User: How does a small helical binder cover a surface where oily side chains lie among arginines and acids? The target is a DUF4192 family protein from an Actinomycetota bacterium.

Target sequence: MARLDSHPLPEVELEANERILTAAELIDVISTWYRTPLSGSQIVSIAAALTDPELRNELEYELFDSIAGVLTKPDRLRTAAENLRRCAVSLPNNSAAMSYGVLAFCYWNLGDWVLAQIAATKSLALDSSNSPARLTNRLLQQQIDPVTARSQIFTNAA

Starting minibinder: SLTLAEKKNIVLESGSMDNLYDWVENELKEISKEKDEKLKEKRIFEIMTAFVDISEGQKKKFEAKK

In silico complex, binder last:
């Protein structure tokens, strides 16, 4: 399964004009990451942030604003998910489990359950204890629909 | 045992998204054993509503510290 290694910065190749963002710059990017495709350096910085528990919480809180608006503004979550997918594929396997886990939860919220299952499976193969992947896997197994989970109405047996 | 409101408060005060994900996963696992489909649907709604409430509460507490 997934190996636990030390937490070095991800090994990625940067173009000559790219750099790793400071924490302050990263917070600014996180507040807008659902608005536009990110640059390669922004992707690398967010991927690294997902390995740091404090920065990960900040990123997830901003992601949840996009999740809260998914029924009316789904493009925000789709843009965030695409940026997160780029983060996940940019990381070496030993650092990618959390990125895939959060991505799986995003896909579930978007109603893309095939992609959600693929991402959750990749995350759990790398780290069987990944919390968002475990939750997403549970949601998929029980066939819980994010639209009906946010409303008073579960229509099957009413 | 703890009520849902008591469990929500403990998870909210932890300030950890991993604790929130784990709590919700466990609650959904336990309710999957329920045979009454209406009760199951009601409980699932309550659990997922709590997820949203706790995540919003954690974000507000985090932002107030800034």
């Amino acid at each position: 399964m997934a190996r636990l290694d030390s937490h070095p910065l991800p090994e990625v190749e940067l173009e000559a004009n790219e750099r790793i963002l400071t924490a302050a710059e990263l917070i600014d990017v996180i507040s807008t990451w659902y608005r536009t495709p990110l640059s390669g350096s922004q992707i690398v910085s967010i991927a690294a942030a997902l390995t740091d528990p404090e920065l990960r919480n900040e990123l997830e809180y901003e992601l949840f604003d996009s999740i809260a608006g998914v029924l009316t503004k789904p493009d925000r979550l789709r843009t965030a998910a695409e940026n997160l997918r780029r983060c996940a594929v940019s990381l070496p396997n030993n650092s990618a489990a959390m990125s895939y886990g959060v991505l799986a939860f995003c896909y579930w919220n978007l109603g893309d359950w095939v992609l959600a299952q693929i991402a959750a499976t990749k995350s759990l193969a790398l780290d069987s204890s990944n919390s968002p992947a475990r939750l997403t896997n549970r949601l998929l197994q029980q066939q819980i629909d994010p639209v009906t989970a946010r409303s008073q109405i579960f229509t099957n047996a009413a | 045992s703890l009520t849902l409101a008591e469990k929500k408060n403990i998870v909210l005060e932890s300030g950890s998204m991993d604790n929130l994900y784990d709590w919700v996963e466990n609650e959904l696992k336990e309710i999957s054993k329920e045979k009454d489909e209406k009760l199951k649907e009601k409980r699932i709604f309550e659990i997922m509503t709590a997820f949203v409430d706790i995540s919003e509460g954690q974000k507000k507490k985090f932002e107030a510290k800034k």

Model: It has to bury the nonpolar groups while giving nearby charges suitable partners. This mostly helical site offers Y61, F64, F105, W108, L135 and L139, alongside basic R56, R134 and R138 and acidic E60, E62 and D65. The binder meets it mainly with its second and third helices. None of these binders has been made or assayed, so every structure and outcome is a prediction.

User: What does Q58N do in the binder's third helix?

Model: Predicted binding is greatly reduced. Q58 rests against target Y61, which the shorter asparagine only grazes. Binder G15, D18 and Y21 also lose polar links to target N57, R56 and E60. Reach probably matters here.

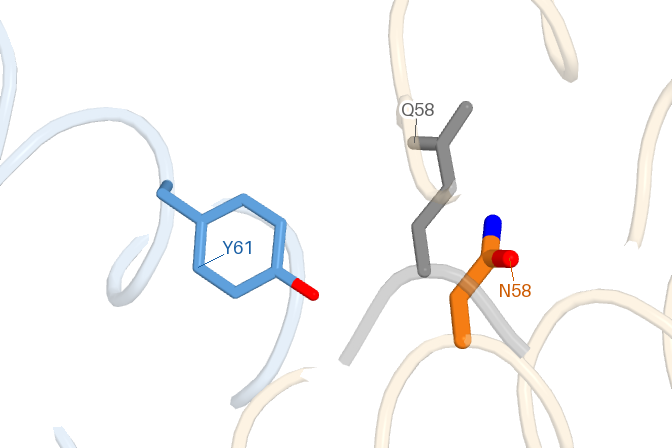
Q58N beside target Y61, with the old side chain gray, the new one orange and target residues blue. Only one of the repeated predictions is pictured each time, with dashes for its possible hydrogen bonds; the text goes by what most predictions agree on, which may be fewer bonds.

User: And L28F, in the second helix?

Model: This mutant underperforms in silico. Like leucine, phenylalanine lies against target R138, L139 and I144, and its backbone hydrogen-bonds to Q142. The unchanged contacts don't explain the decline.

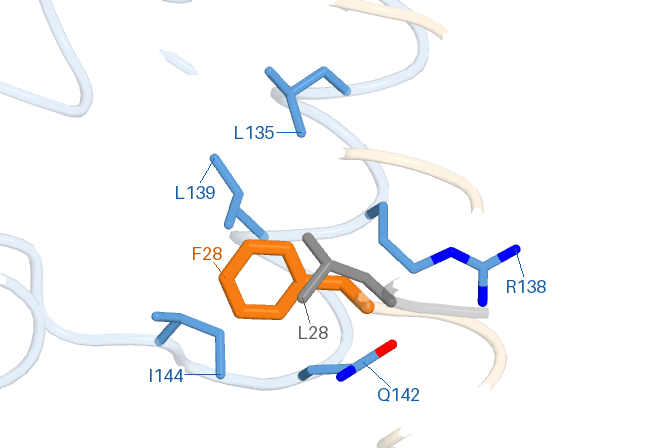
L28F among target L135, R138, L139, Q142 and I144.

User: How does E25Y+M48F fare?

Model: It is a far poorer predicted binder. Binder E25 forms salt bridges with target R134 and R138 and touches L135; tyrosine keeps only uncharged contact with the arginines. In the third helix, F48 retains methionine's contacts with target W108 and A149 and adds L139. Losing the charge pairing is a plausible cause, though the changes aren't separated.

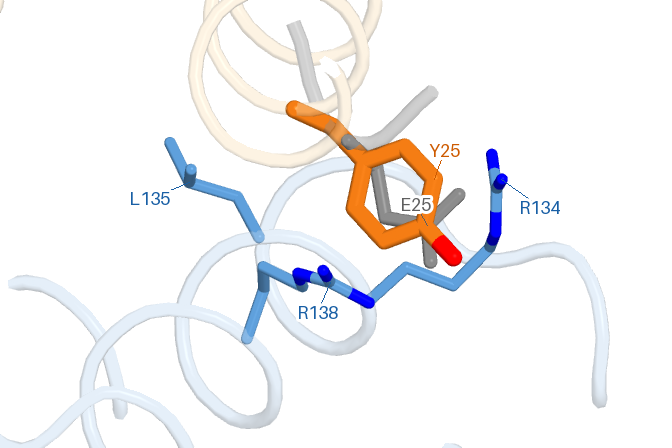
E25Y with target R134, L135 and R138.

User: What about D22S?

Model: Predicted binding drops sharply. In the second helix, D22 hydrogen-bonds to target S131 and pairs with R134. Serine, shorter and neutral, merely brushes S131. Binder D18 picks up a hydrogen bond to S131, but that apparently cannot replace what the carboxylate supplies.

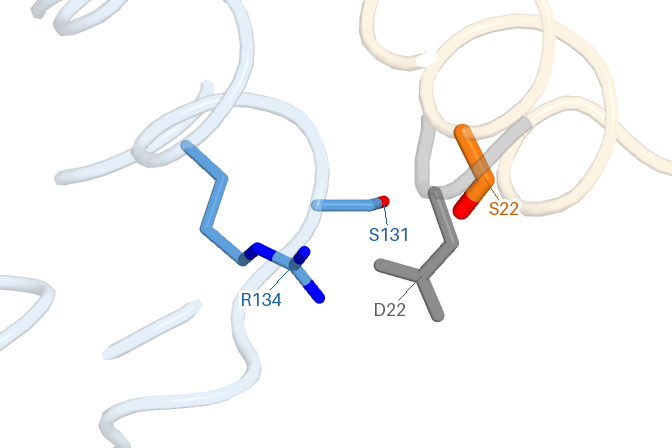
D22S near target S131 and R134.

User: What happens with S32I+F45Y?

Model: The mutant underperforms badly in silico. In the second helix, I32 touches target Q142 just as serine does. In the third, F45 leans on target Q152, while tyrosine also reaches I153 and hydrogen-bonds to N156 and the Q152 backbone. These added contacts don't account for the loss, and neither change can be singled out.

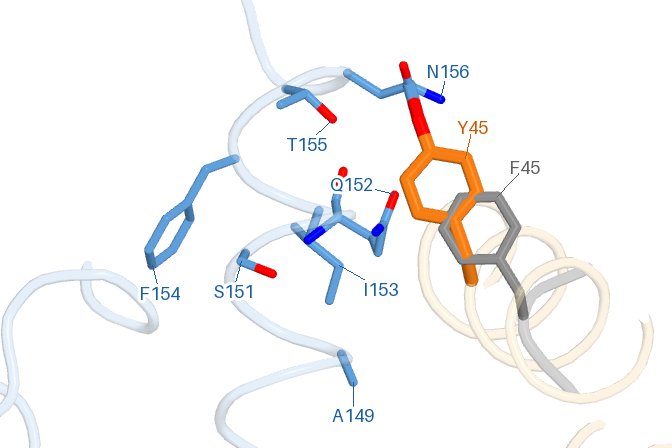
F45Y with target residues including Q152, I153 and N156.

User: And E25L?

Model: Predicted binding is much reduced, and the binder can no longer be placed reliably on the target. Leucine cannot form glutamate's salt bridges to target R134 and R138, which suggests that the acid helps hold the second helix in position.

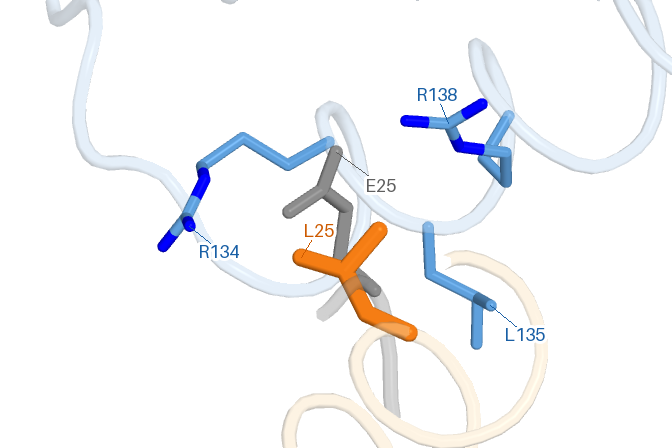
E25L with target R134, L135 and R138.

User: What comes of I44L+K59R, both in the third helix?

Model: It is a poorer predicted binder. L44 keeps isoleucine's contact with target I144. R59 still lies along target Y61 but lacks lysine's salt bridges to E62 and D65, and binder S32 leaves target Q142. Keeping a charge need not keep its pairing geometry, although the leucine may share the blame.

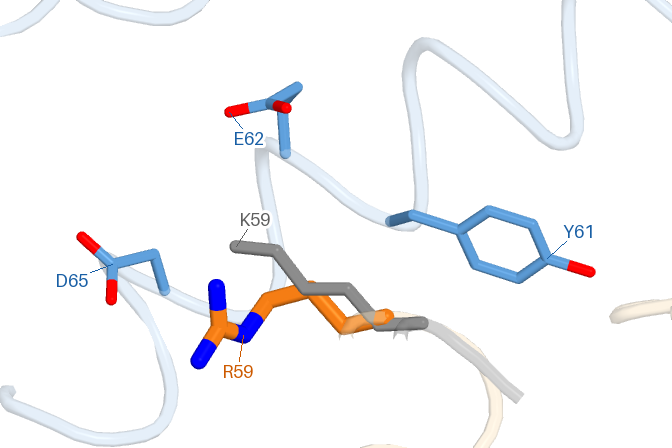
K59R near target Y61, E62 and D65.

User: How about L28Y?

Model: Predicted binding is essentially unchanged, so the starting sequence remains the best design so far. Tyrosine preserves leucine's contacts with target R138, L139, I144 and Q142. Binder I44 and F45 gain neighbors, while G15 and Y21 lose contacts, perhaps an even trade. Why tyrosine is tolerated better than phenylalanine is unclear.

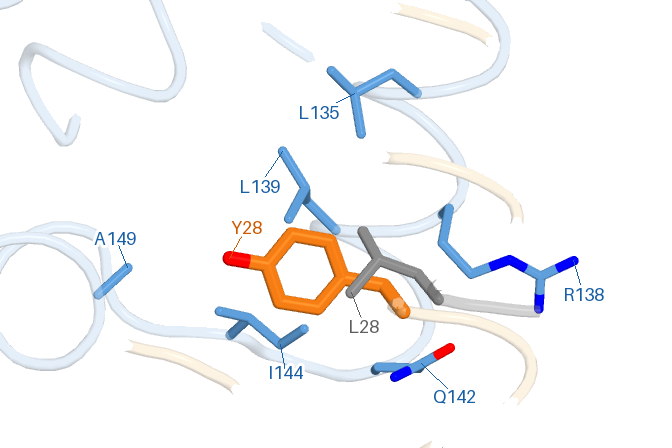
L28Y among target L135, R138, L139, Q142, I144 and A149.

User: What does D18N do?

Model: It underperforms by a wide margin in silico. D18, early in the second helix, forms a salt bridge with target R56. Asparagine keeps the contact with S131 but loses that bridge, and binder G15, M17 and Y21 lose links to target N57 and E60. Since the side chains are similar in size, charge is the likely difference.

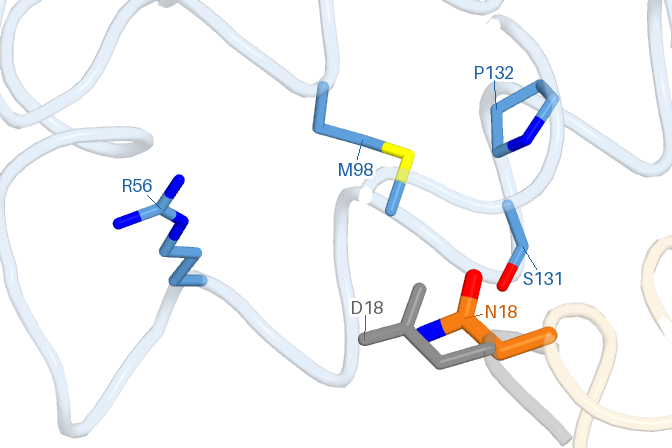
D18N with target R56, M98, S131 and P132.

User: And K38W+F45Y?

Model: This mutant is a much poorer predicted binder. Position 38, in the third helix, has no lasting target contact as lysine or tryptophan. Y45 touches target I153 instead of Q152, and the binder's D18 loses its bridge to R56. Both mutants containing Y45 fare badly, which casts suspicion on it without isolating it.

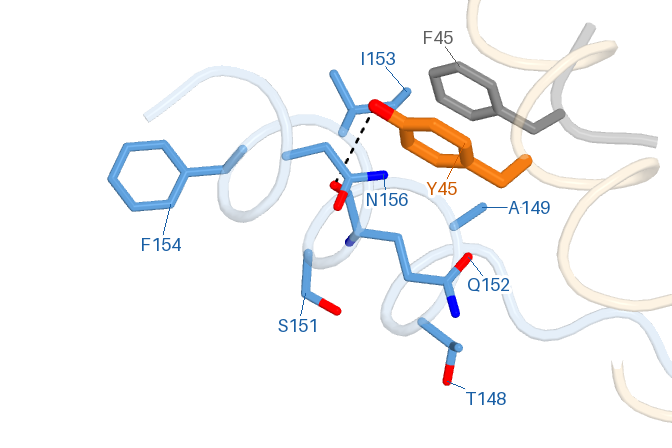
F45Y with target residues including A149, Q152 and I153.

User: What about D18S?

Model: Predicted binding falls steeply. S18 makes a backbone hydrogen bond to target S131 but cannot form the salt bridge to R56. The same links to N57 and E60 vanish as with asparagine, again pointing to a need for negative charge.

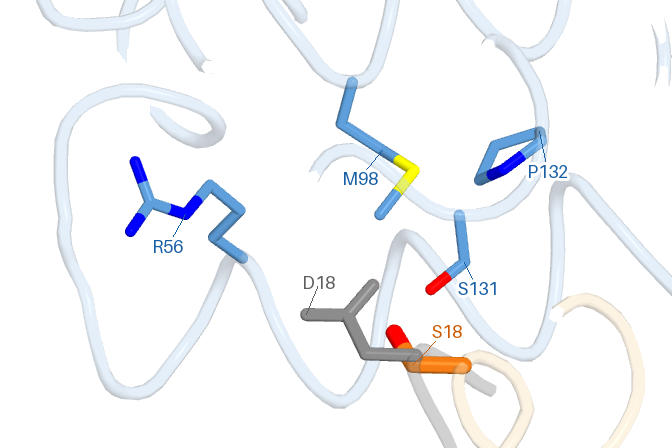
D18S with target R56, M98, S131 and P132.

User: How does F45A fare?

Model: It outperforms the starting design in silico and becomes the best design so far, so later mutants carry A45. Alanine touches target Q152 just as phenylalanine does, so contacts alone don't explain the gain. The ring may be unnecessary bulk, and alanine is a good helix former.

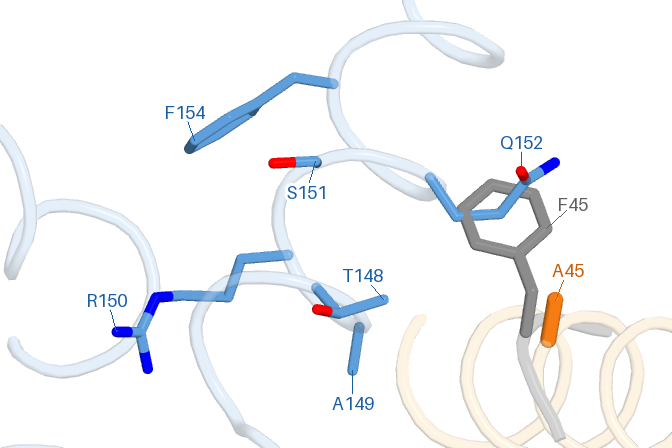
F45A with target residues including A149, R150 and Q152.

User: What does E25P+S55T do on that background?

Model: Predicted binding is drastically reduced, with no dependable bound arrangement. Proline removes the acid facing target R134 and R138 and probably distorts the second helix. Threonine replaces a third-helix serine that touches target F64, but its own effect cannot be read.

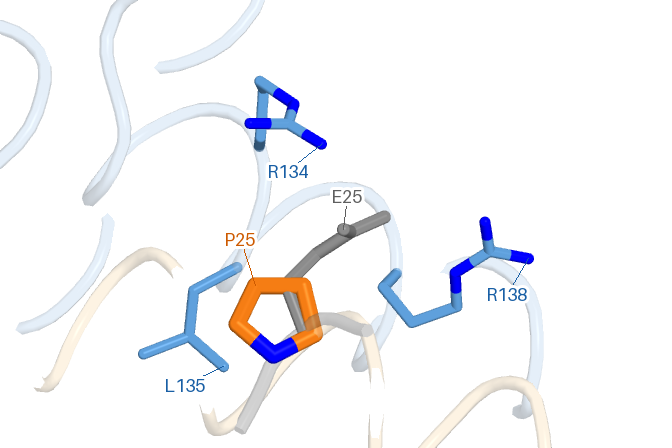
E25P with target R134, L135 and R138.

User: And L28W+S32E?

Model: It is a far poorer predicted binder than the best design so far. W28 keeps target R138 and L139 and adds L135, but gives up I144 and the backbone hydrogen bond to Q142. E32 loses serine's contact with Q142. Tryptophan's bulk may displace this end of the helix, though glutamate could contribute too.

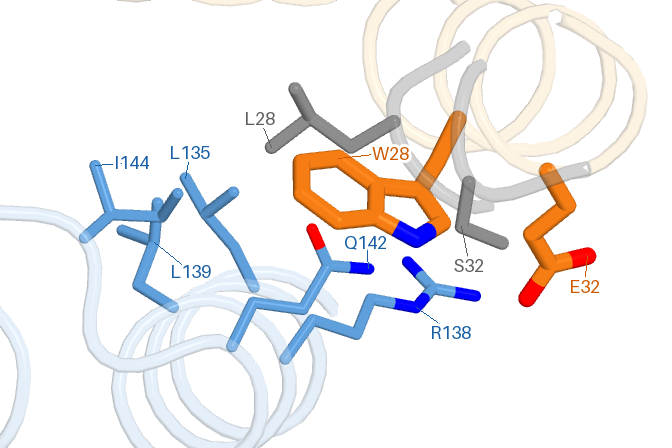
L28W+S32E with target L135, R138, L139, Q142 and I144.

User: What happens with S55K+Q58M?

Model: Predicted binding is improved, making this the best design so far, and both changes are carried forward. S55 touches only target F64. Lysine lies along Y61 and F64, hydrogen-bonds to the Y61 backbone and forms a salt bridge with D65. M58 stays against Y61, without the hydrogen bond Q58 makes in the F45A design. Lysine's long hydrocarbon stem and charged tip seem suited to aromatics beside an acid, but the credit belongs to the pair.

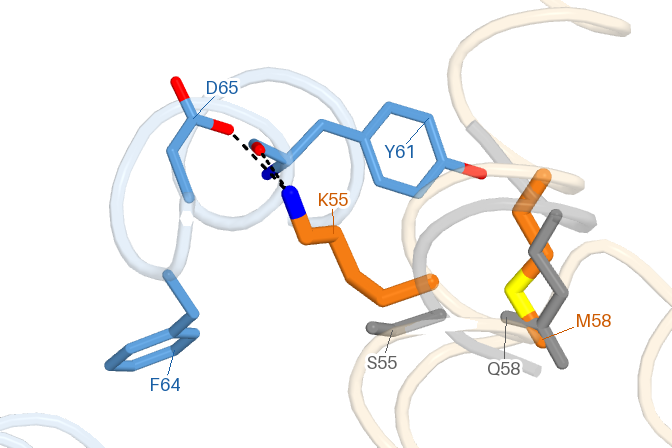
S55K+Q58M with target Y61, F64 and D65.

User: What does D18S do in this design?

Model: The mutant underperforms in silico. The salt bridge to target R56 disappears, serine only skims F64 and S131, and binder G15 and M17 lose their backbone hydrogen bonds to N57. The aspartate appears to matter on this background too.

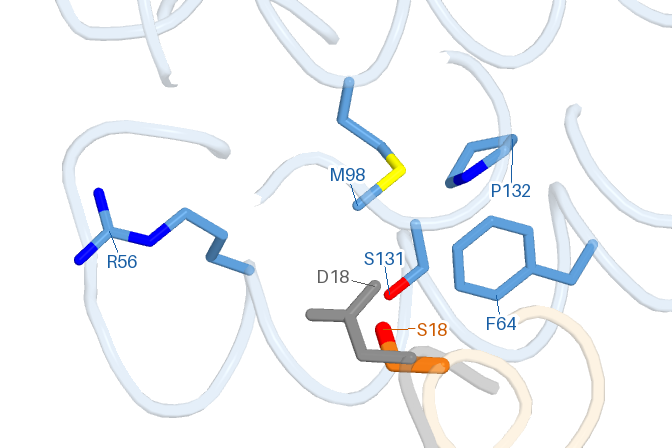
D18S with target R56, F64, M98, S131 and P132.

User: Which design comes out best overall?

Model: F45A+S55K+Q58M, a far better predicted binder than the start, with a confidently modelled interface.

Final sequence: SLTLAEKKNIVLESGSMDNLYDWVENELKEISKEKDEKLKEKRIAEIMTAFVDIKEGMKKKFEAKK

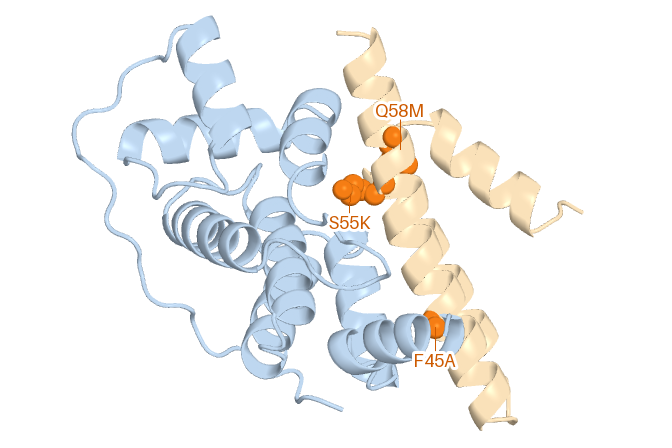
The final complex, with the target pale blue, the binder pale orange and side chains that differ from the start as orange spheres.

User: So what does this target want from a binder?

Model: The predictions favor acids along the binder's second helix: D18 for target R56, D22 for S131 and R134, and E25 for R134 and R138. On the third helix they favor small alanine at 45, and lysine at 55 together with methionine at 58, by target Y61, F64 and D65. K59 pairs with target E62 and D65, and position 28 accepts leucine or tyrosine near L139 and I144. Binder M17, Y21, M48 and F51 cover much of the nonpolar surface in the model, though none is varied alone.

The predictions argue against neutralizing those acids, shortening 58 to asparagine or putting phenylalanine at 28. Tryptophan at 28, tyrosine at 45 and arginine at 59 are suspect, but appear only alongside other changes.